# Side-chain swaps in a minibinder against a UspA family protein

The target is a nucleotide-binding universal stress UspA family protein from Frigoribacterium sp. CG_9.8.

Target sequence: MTMNDSSLMPVPIGSIVVGHDGSRDSTHALEVAFVFANKLGVDIVVARSWSIDTAPHGALYSQGYVSSFEEVNEKVRALLAAETAVIASQNPTVTLHLRAALAHPAQLLTELSASAVMLVVGPRGLGGFAGLLIGSVSSQCVQLATCPVLVVPTR

Starting binder sequence: MSDKEEIKELAKAFGVDLDNKKDEEKRKKGMKKMRKFLKKLIKFVKNEKIKEKLKKLLELVEKNL

All structures and binding effects here come from computation rather than measurement.

## Candidate 1: E6R/A13M

Carrying E6R/A13M, the binder is probably far weaker than the starting design, which remains the incumbent, or best so far. Binder Glu6 forms a salt bridge with target Lys39, and binder Ala13 rests against target Val32. The variant cannot be placed reliably, but arginine may repel the lysine, and methionine may need too much room.

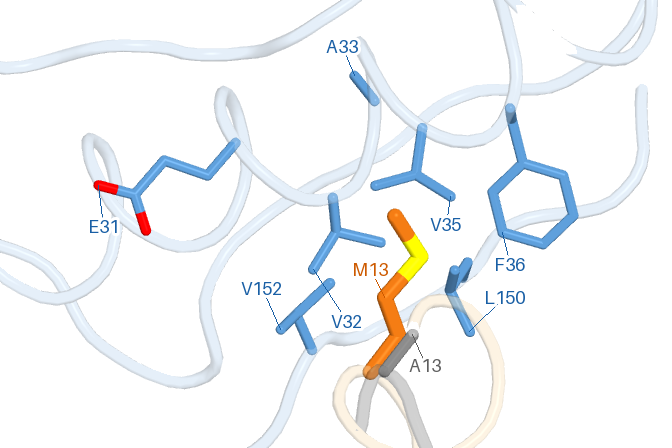
A13M overlaid on the incumbent's pose, with the old side chain gray, the new one orange and target residues, including Val32, Val35 and Phe36, blue. Only one of the repeated predictions is pictured each time, with dashes for its possible hydrogen bonds; the text follows the consensus of the predictions, so the two can differ.

## Candidate 2: M1K/L10I/F37I

With M1K/L10I/F37I, the binder's predicted hold loosens sharply. Binder Phe37 lies against target Met118, Pro148, Val149 and Leu150, whereas isoleucine only grazes Pro148 and Val149, suggesting that this hydrophobic patch needs a broad ring. Binder residue 10 also shifts from target Phe36 to Lys39, and binder residue 1 loses its faint contact with that lysine.

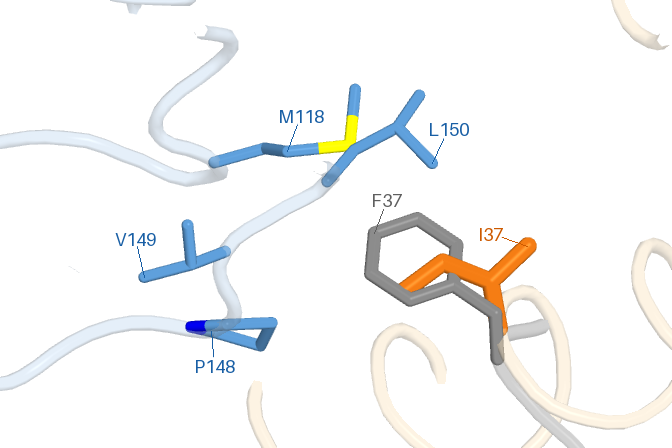
F37I beside target Met118, Pro148, Val149 and Leu150.

## Candidate 3: L41Y/I50L

The L41Y/I50L variant is dropped, as it is predicted to bind much worse. Binder Leu41 meets target Met118 and Pro148, while binder Ile50 meets target Leu40 and Val42. No dependable pose emerges. Tyrosine may crowd the first site, and leucine's different branching may suit the second poorly.

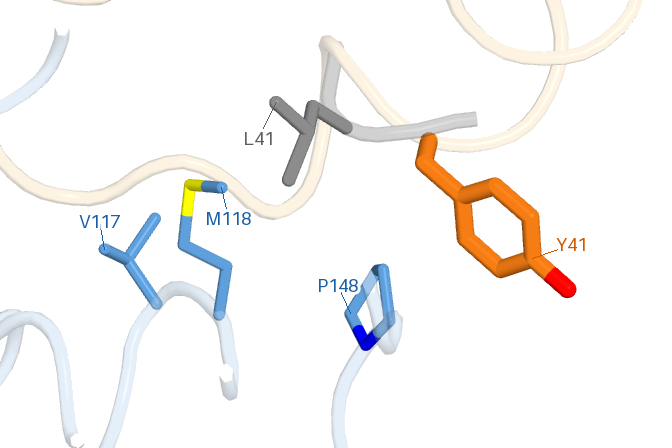
L41Y overlaid on the incumbent's pose, near target Val117, Met118 and Pro148.

## Candidate 4: A13L/F44L

The A13L/F44L variant's predicted affinity sinks far below the incumbent's. Binder Phe44 covers target Val117, Thr146, Cys147 and Pro148. The new contacts are uncertain, but losing a flat ring there, or adding bulk beside target Val32, could be responsible.

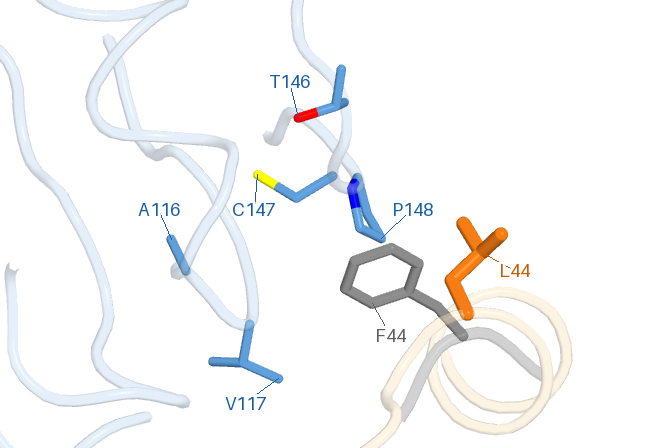
F44L beside target Val117, Thr146, Cys147 and Pro148.

## Candidate 5: A13L/K53L

For the A13L/K53L variant, computed affinity declines steeply. Binder Leu13 reaches target Val35 and Phe36 as well as Val32. Binder Leu53 still touches target Leu40 but cannot donate lysine's hydrogen bond to its backbone. Binder Leu41 gains target Val117 while binder Phe37 loses target Val149, so the added bulk may shift how the helices sit.

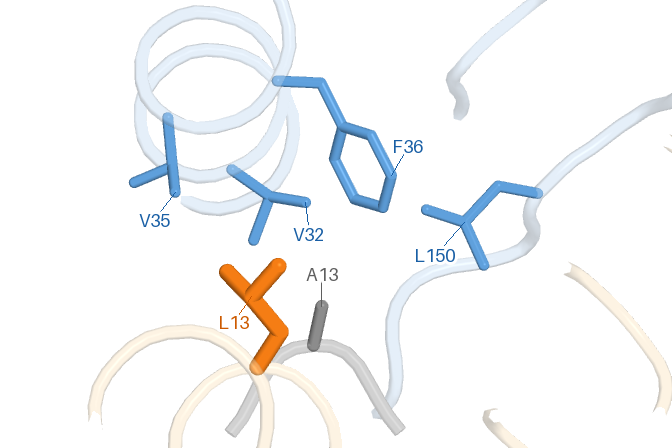
A13L beside target Val32, Val35, Phe36 and Leu150.

## Candidate 6: K40L/L41E

Carrying K40L/L41E, the binder is expected to be much weaker than the incumbent. Binder Lys40 and Leu41 both contact target Pro148, with the leucine also reaching target Met118. The variant's placement is unresolved, but burying glutamate's charge against these nonpolar residues would plausibly be costly.

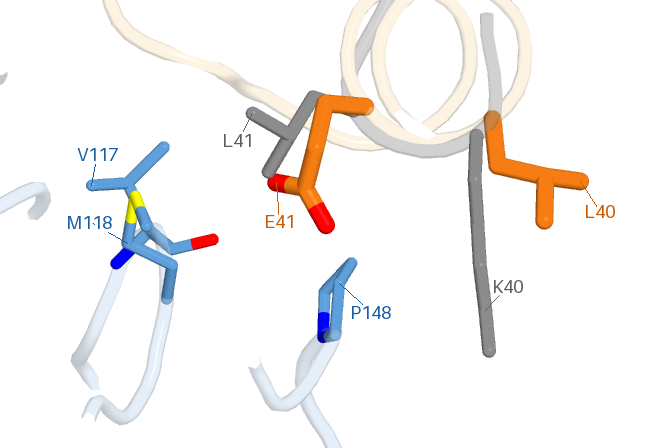
K40L/L41E overlaid on the incumbent's pose, near target Val117, Met118 and Pro148.

## Candidate 7: L38I/F44M/L57N

With L38I/F44M/L57N, the modelled hold loosens greatly, and no trustworthy pose remains. Methionine removes the ring beside target Pro148, and asparagine offers less nonpolar surface to target Lys39. Binder Leu38 only brushes target Phe36, though its replacement may also contribute.

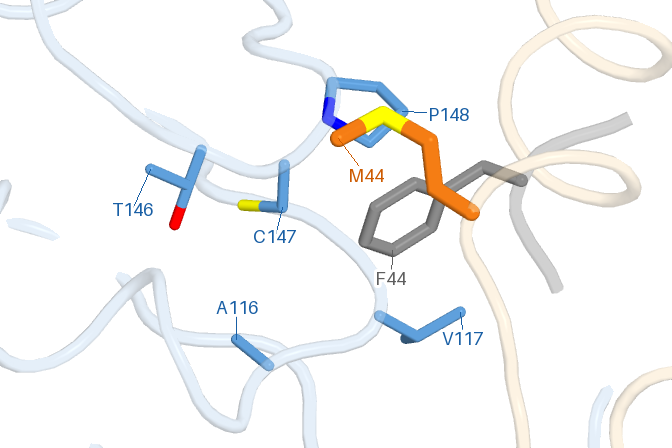
F44M beside target Val117, Thr146, Cys147 and Pro148.

## Candidate 8: F37D/L54Y

The F37D/L54Y variant is discarded, with far worse predicted binding. Its contacts cannot be assigned. Aspartate would bring charge to the hydrophobic patch under binder Phe37, and tyrosine may be too large where binder Leu54 meets target Leu40.

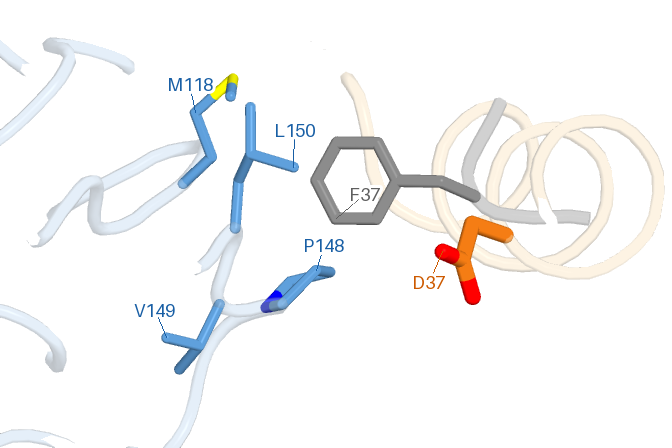
F37D overlaid on the incumbent's pose, near target Met118, Pro148, Val149 and Leu150.

## Candidate 9: A13D/F44W

The A13D/F44W variant's expected affinity falls far below the incumbent's, and its pose is uncertain. Aspartate would put a charge beside nonpolar target Val32, while tryptophan may overfill phenylalanine's site by target Val117 and Pro148.

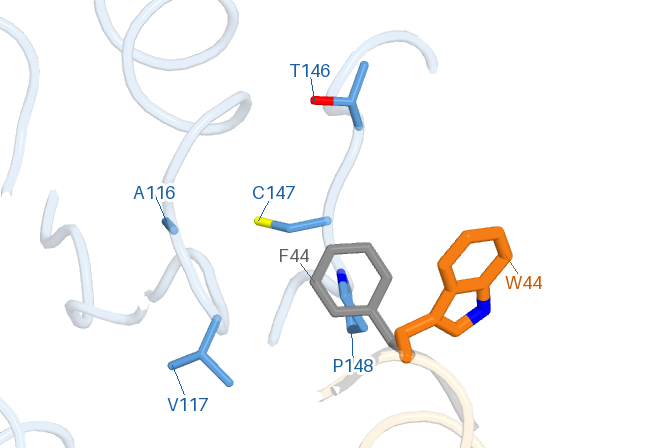
F44W overlaid on the incumbent's pose, near target Val117, Cys147 and Pro148.

## Candidate 10: E6F/F37Y/K53E

For the E6F/F37Y/K53E variant, predicted affinity declines sharply. The swaps remove the acid paired with target Lys39 and the donor to target Leu40's backbone, and add a hydroxyl at the hydrophobic patch. Any of these might hurt, and there is no reliable structure to distinguish them.

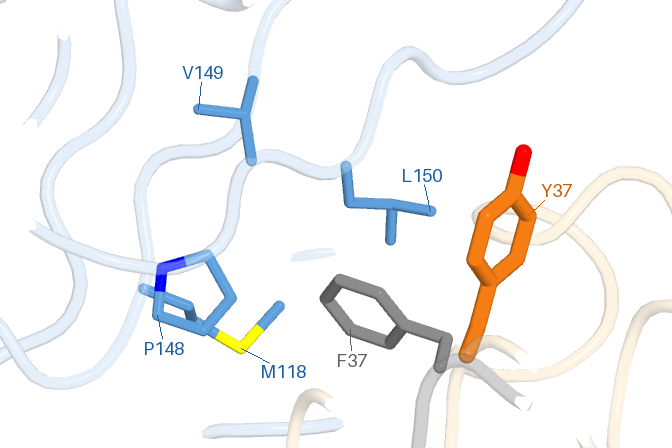
F37Y overlaid on the incumbent's pose, near target Met118, Pro148, Val149 and Leu150.

## Candidate 11: E6D/I50V

Carrying E6D/I50V, the binder is predicted to be stronger and becomes the incumbent. Both swaps shorten a side chain while preserving its chemistry. Binder Asp6 keeps the salt bridge to target Lys39, and binder Val50 retains target Leu40 but releases Val42. Binder Lys53 loses its hydrogen bond to target Leu40's backbone. These contacts do not explain the gain.

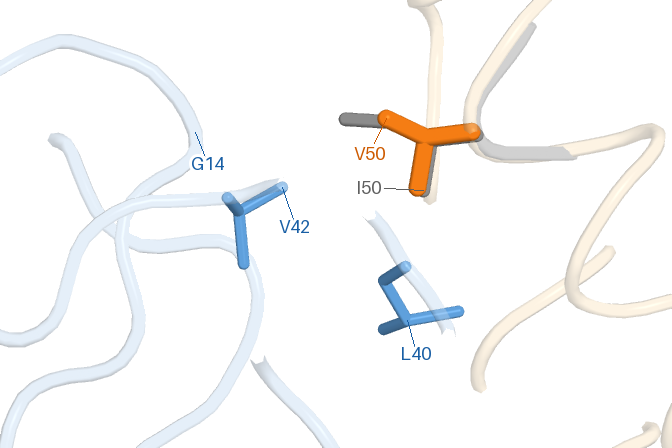
I50V beside target Leu40 and Val42.

## Candidate 12: D3N/F37V/L54I

With D3N/F37V/L54I, the computed hold loosens greatly. Binder Val37 merely skims target Met118 and Leu150, probably leaving the patch underfilled, while binder Ile54 retains target Leu40. Target Lys39 loses its salt bridge to binder residue 3 and its contact with binder Leu57, though it gains a bridge to binder Glu9.

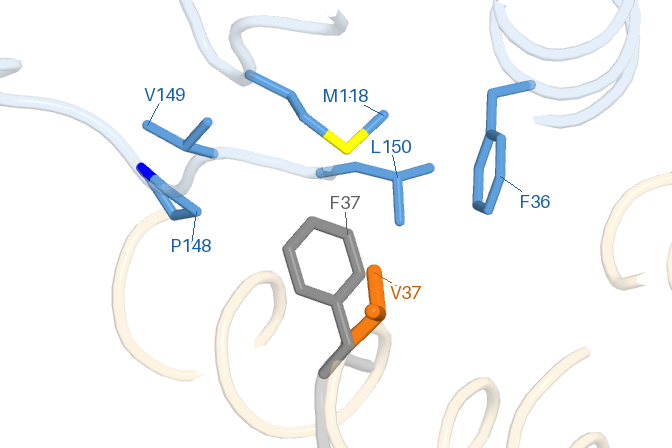
F37V beside target Met118, Pro148, Val149 and Leu150.

## Candidate 13: K43R/F44H/L57Y

The K43R/F44H/L57Y variant is a keeper, predicted to bind better, and its swaps join E6D/I50V in the incumbent. Binder His44 gives up target Thr146 but keeps a ring against Val117, Cys147 and Pro148, and adds a hydrogen bond to target Ala116's backbone. A compact polar ring may suit these loops, where a backbone group lies within reach.

Binder Tyr57 maintains contact with target Lys39, and binder Arg43, like the lysine before it, has no lasting target partner. Binder Phe14 and Leu41 pick up target Phe36 and Val117, respectively. No single swap can be given the credit.

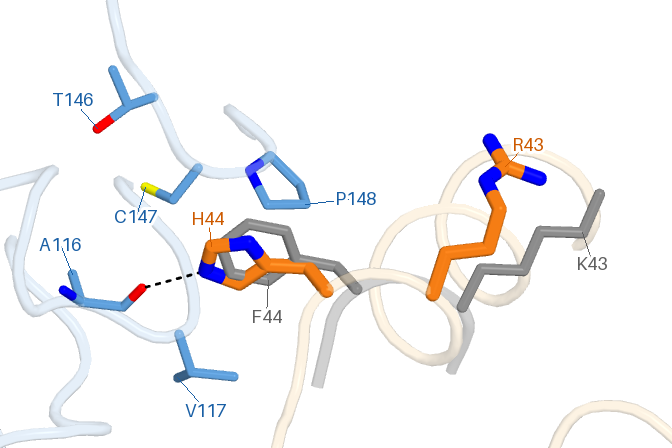
K43R/F44H with target Ala116, Val117, Cys147 and Pro148.

## Candidate 14: F14Y/F37L/L41M

The F14Y/F37L/L41M variant's modelled affinity sinks far below the new incumbent's. Binder Leu37 touches target Phe36 and Met118 but abandons Pro148, Val149 and Leu150. Binder Tyr14 loses target Phe36, and binder Met41 loses target Val117. Shape appears to matter as well as hydrophobicity, and new contacts from binder Leu10 and Ala13 do not compensate.

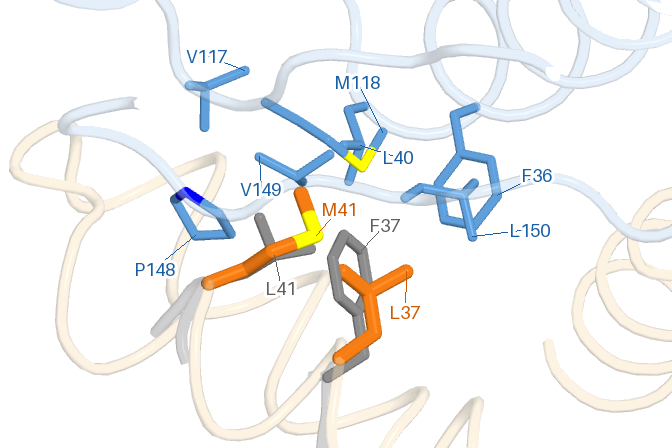
F37L/L41M beside target Phe36, Val117, Met118 and Pro148.

## Candidate 15: D6E/K40T

For the D6E/K40T variant, predicted affinity holds about steady, so the incumbent stays. Binder residue 6 trades its salt bridge with target Lys39 for a backbone hydrogen bond, and binder Thr40 still meets target Pro148. Among other shifts, binder Lys53 regains its bond to target Leu40's backbone while binder Leu41 loses target Val117. These changes may offset one another.

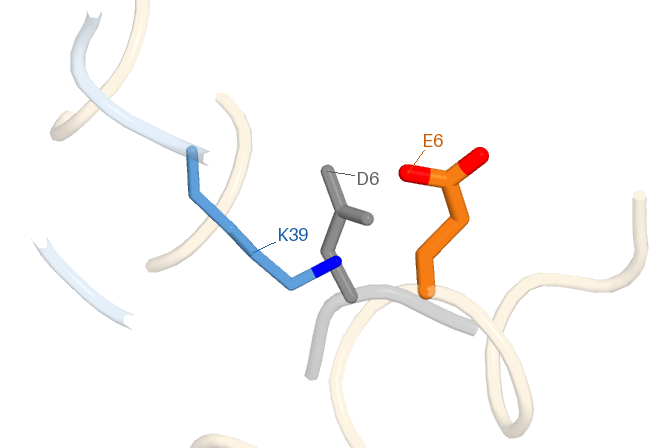
D6E beside target Lys39.

## Candidate 16: L18F/F37H

Carrying L18F/F37H, the binder is expected to be far weaker than the incumbent. Binder residue 18 makes no stable target contact in either form. Binder His37 retains only target Leu150, suggesting that a smaller, polar ring covers this patch poorly.

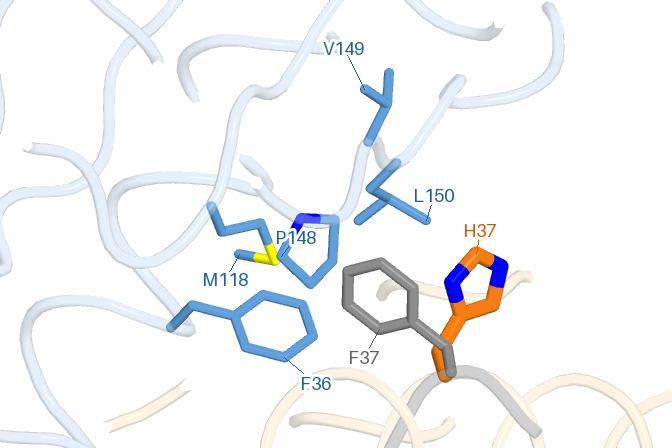
F37H beside target Met118, Pro148, Val149 and Leu150.

## Candidate 17: M1L/F37R

With M1L/F37R, the predicted hold loosens drastically, and the binder cannot be positioned with confidence. Binder Met1 only grazes target Lys39, so the likelier cause is charged, flexible arginine replacing the ring on the hydrophobic patch.

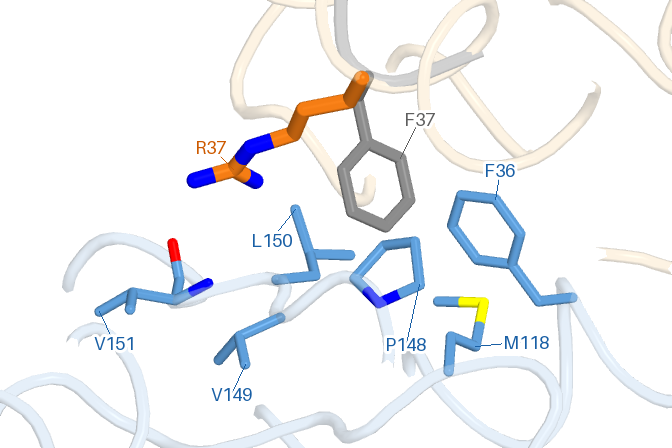
F37R overlaid on the incumbent's pose, near target Met118, Pro148, Val149 and Leu150.

## The resulting design: E6D/K43R/F44H/I50V/L57Y

Candidate 13 is the best overall, with a confidently modelled interface and better predicted binding than the start.

Final sequence: MSDKEDIKELAKAFGVDLDNKKDEEKRKKGMKKMRKFLKKLIRHVKNEKVKEKLKKYLELVEKNL

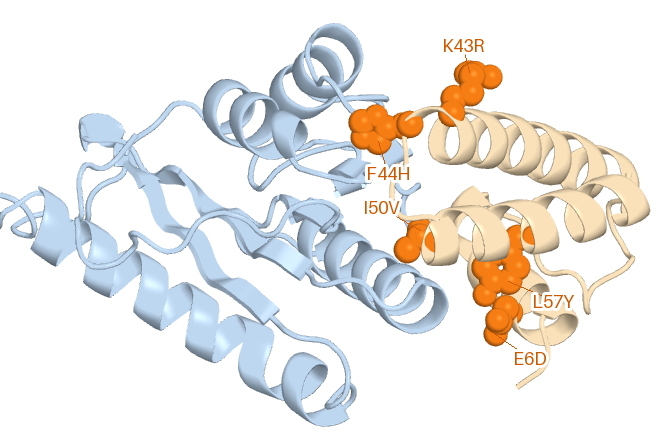
The final complex, with the target pale blue, the binder pale orange and side chains that differ from the start as orange spheres.

## What this target wants from a binder

The predictions favor phenylalanine at binder position 37, covering target Met118, Pro148, Val149 and Leu150. Every candidate replacing it fares far worse, although each carries other swaps too. Nearby, they favor binder Leu41 and a single flat ring at binder position 44, where histidine can also bond to target Ala116's backbone.

Along the target helix, they favor an acid at binder position 6 and tyrosine or leucine at 57, both facing target Lys39. Small binder Ala13 suits target Val32, nonpolar binder Leu10 and Phe14 meet target Phe36, and binder Val50 and Leu54 cover target Leu40.

Judging from combined swaps, the predictions discourage bulk or charge at binder position 13, charge or altered shape at 37 and 41, nonaromatic or oversized side chains at 44, and loss of the acid at 6.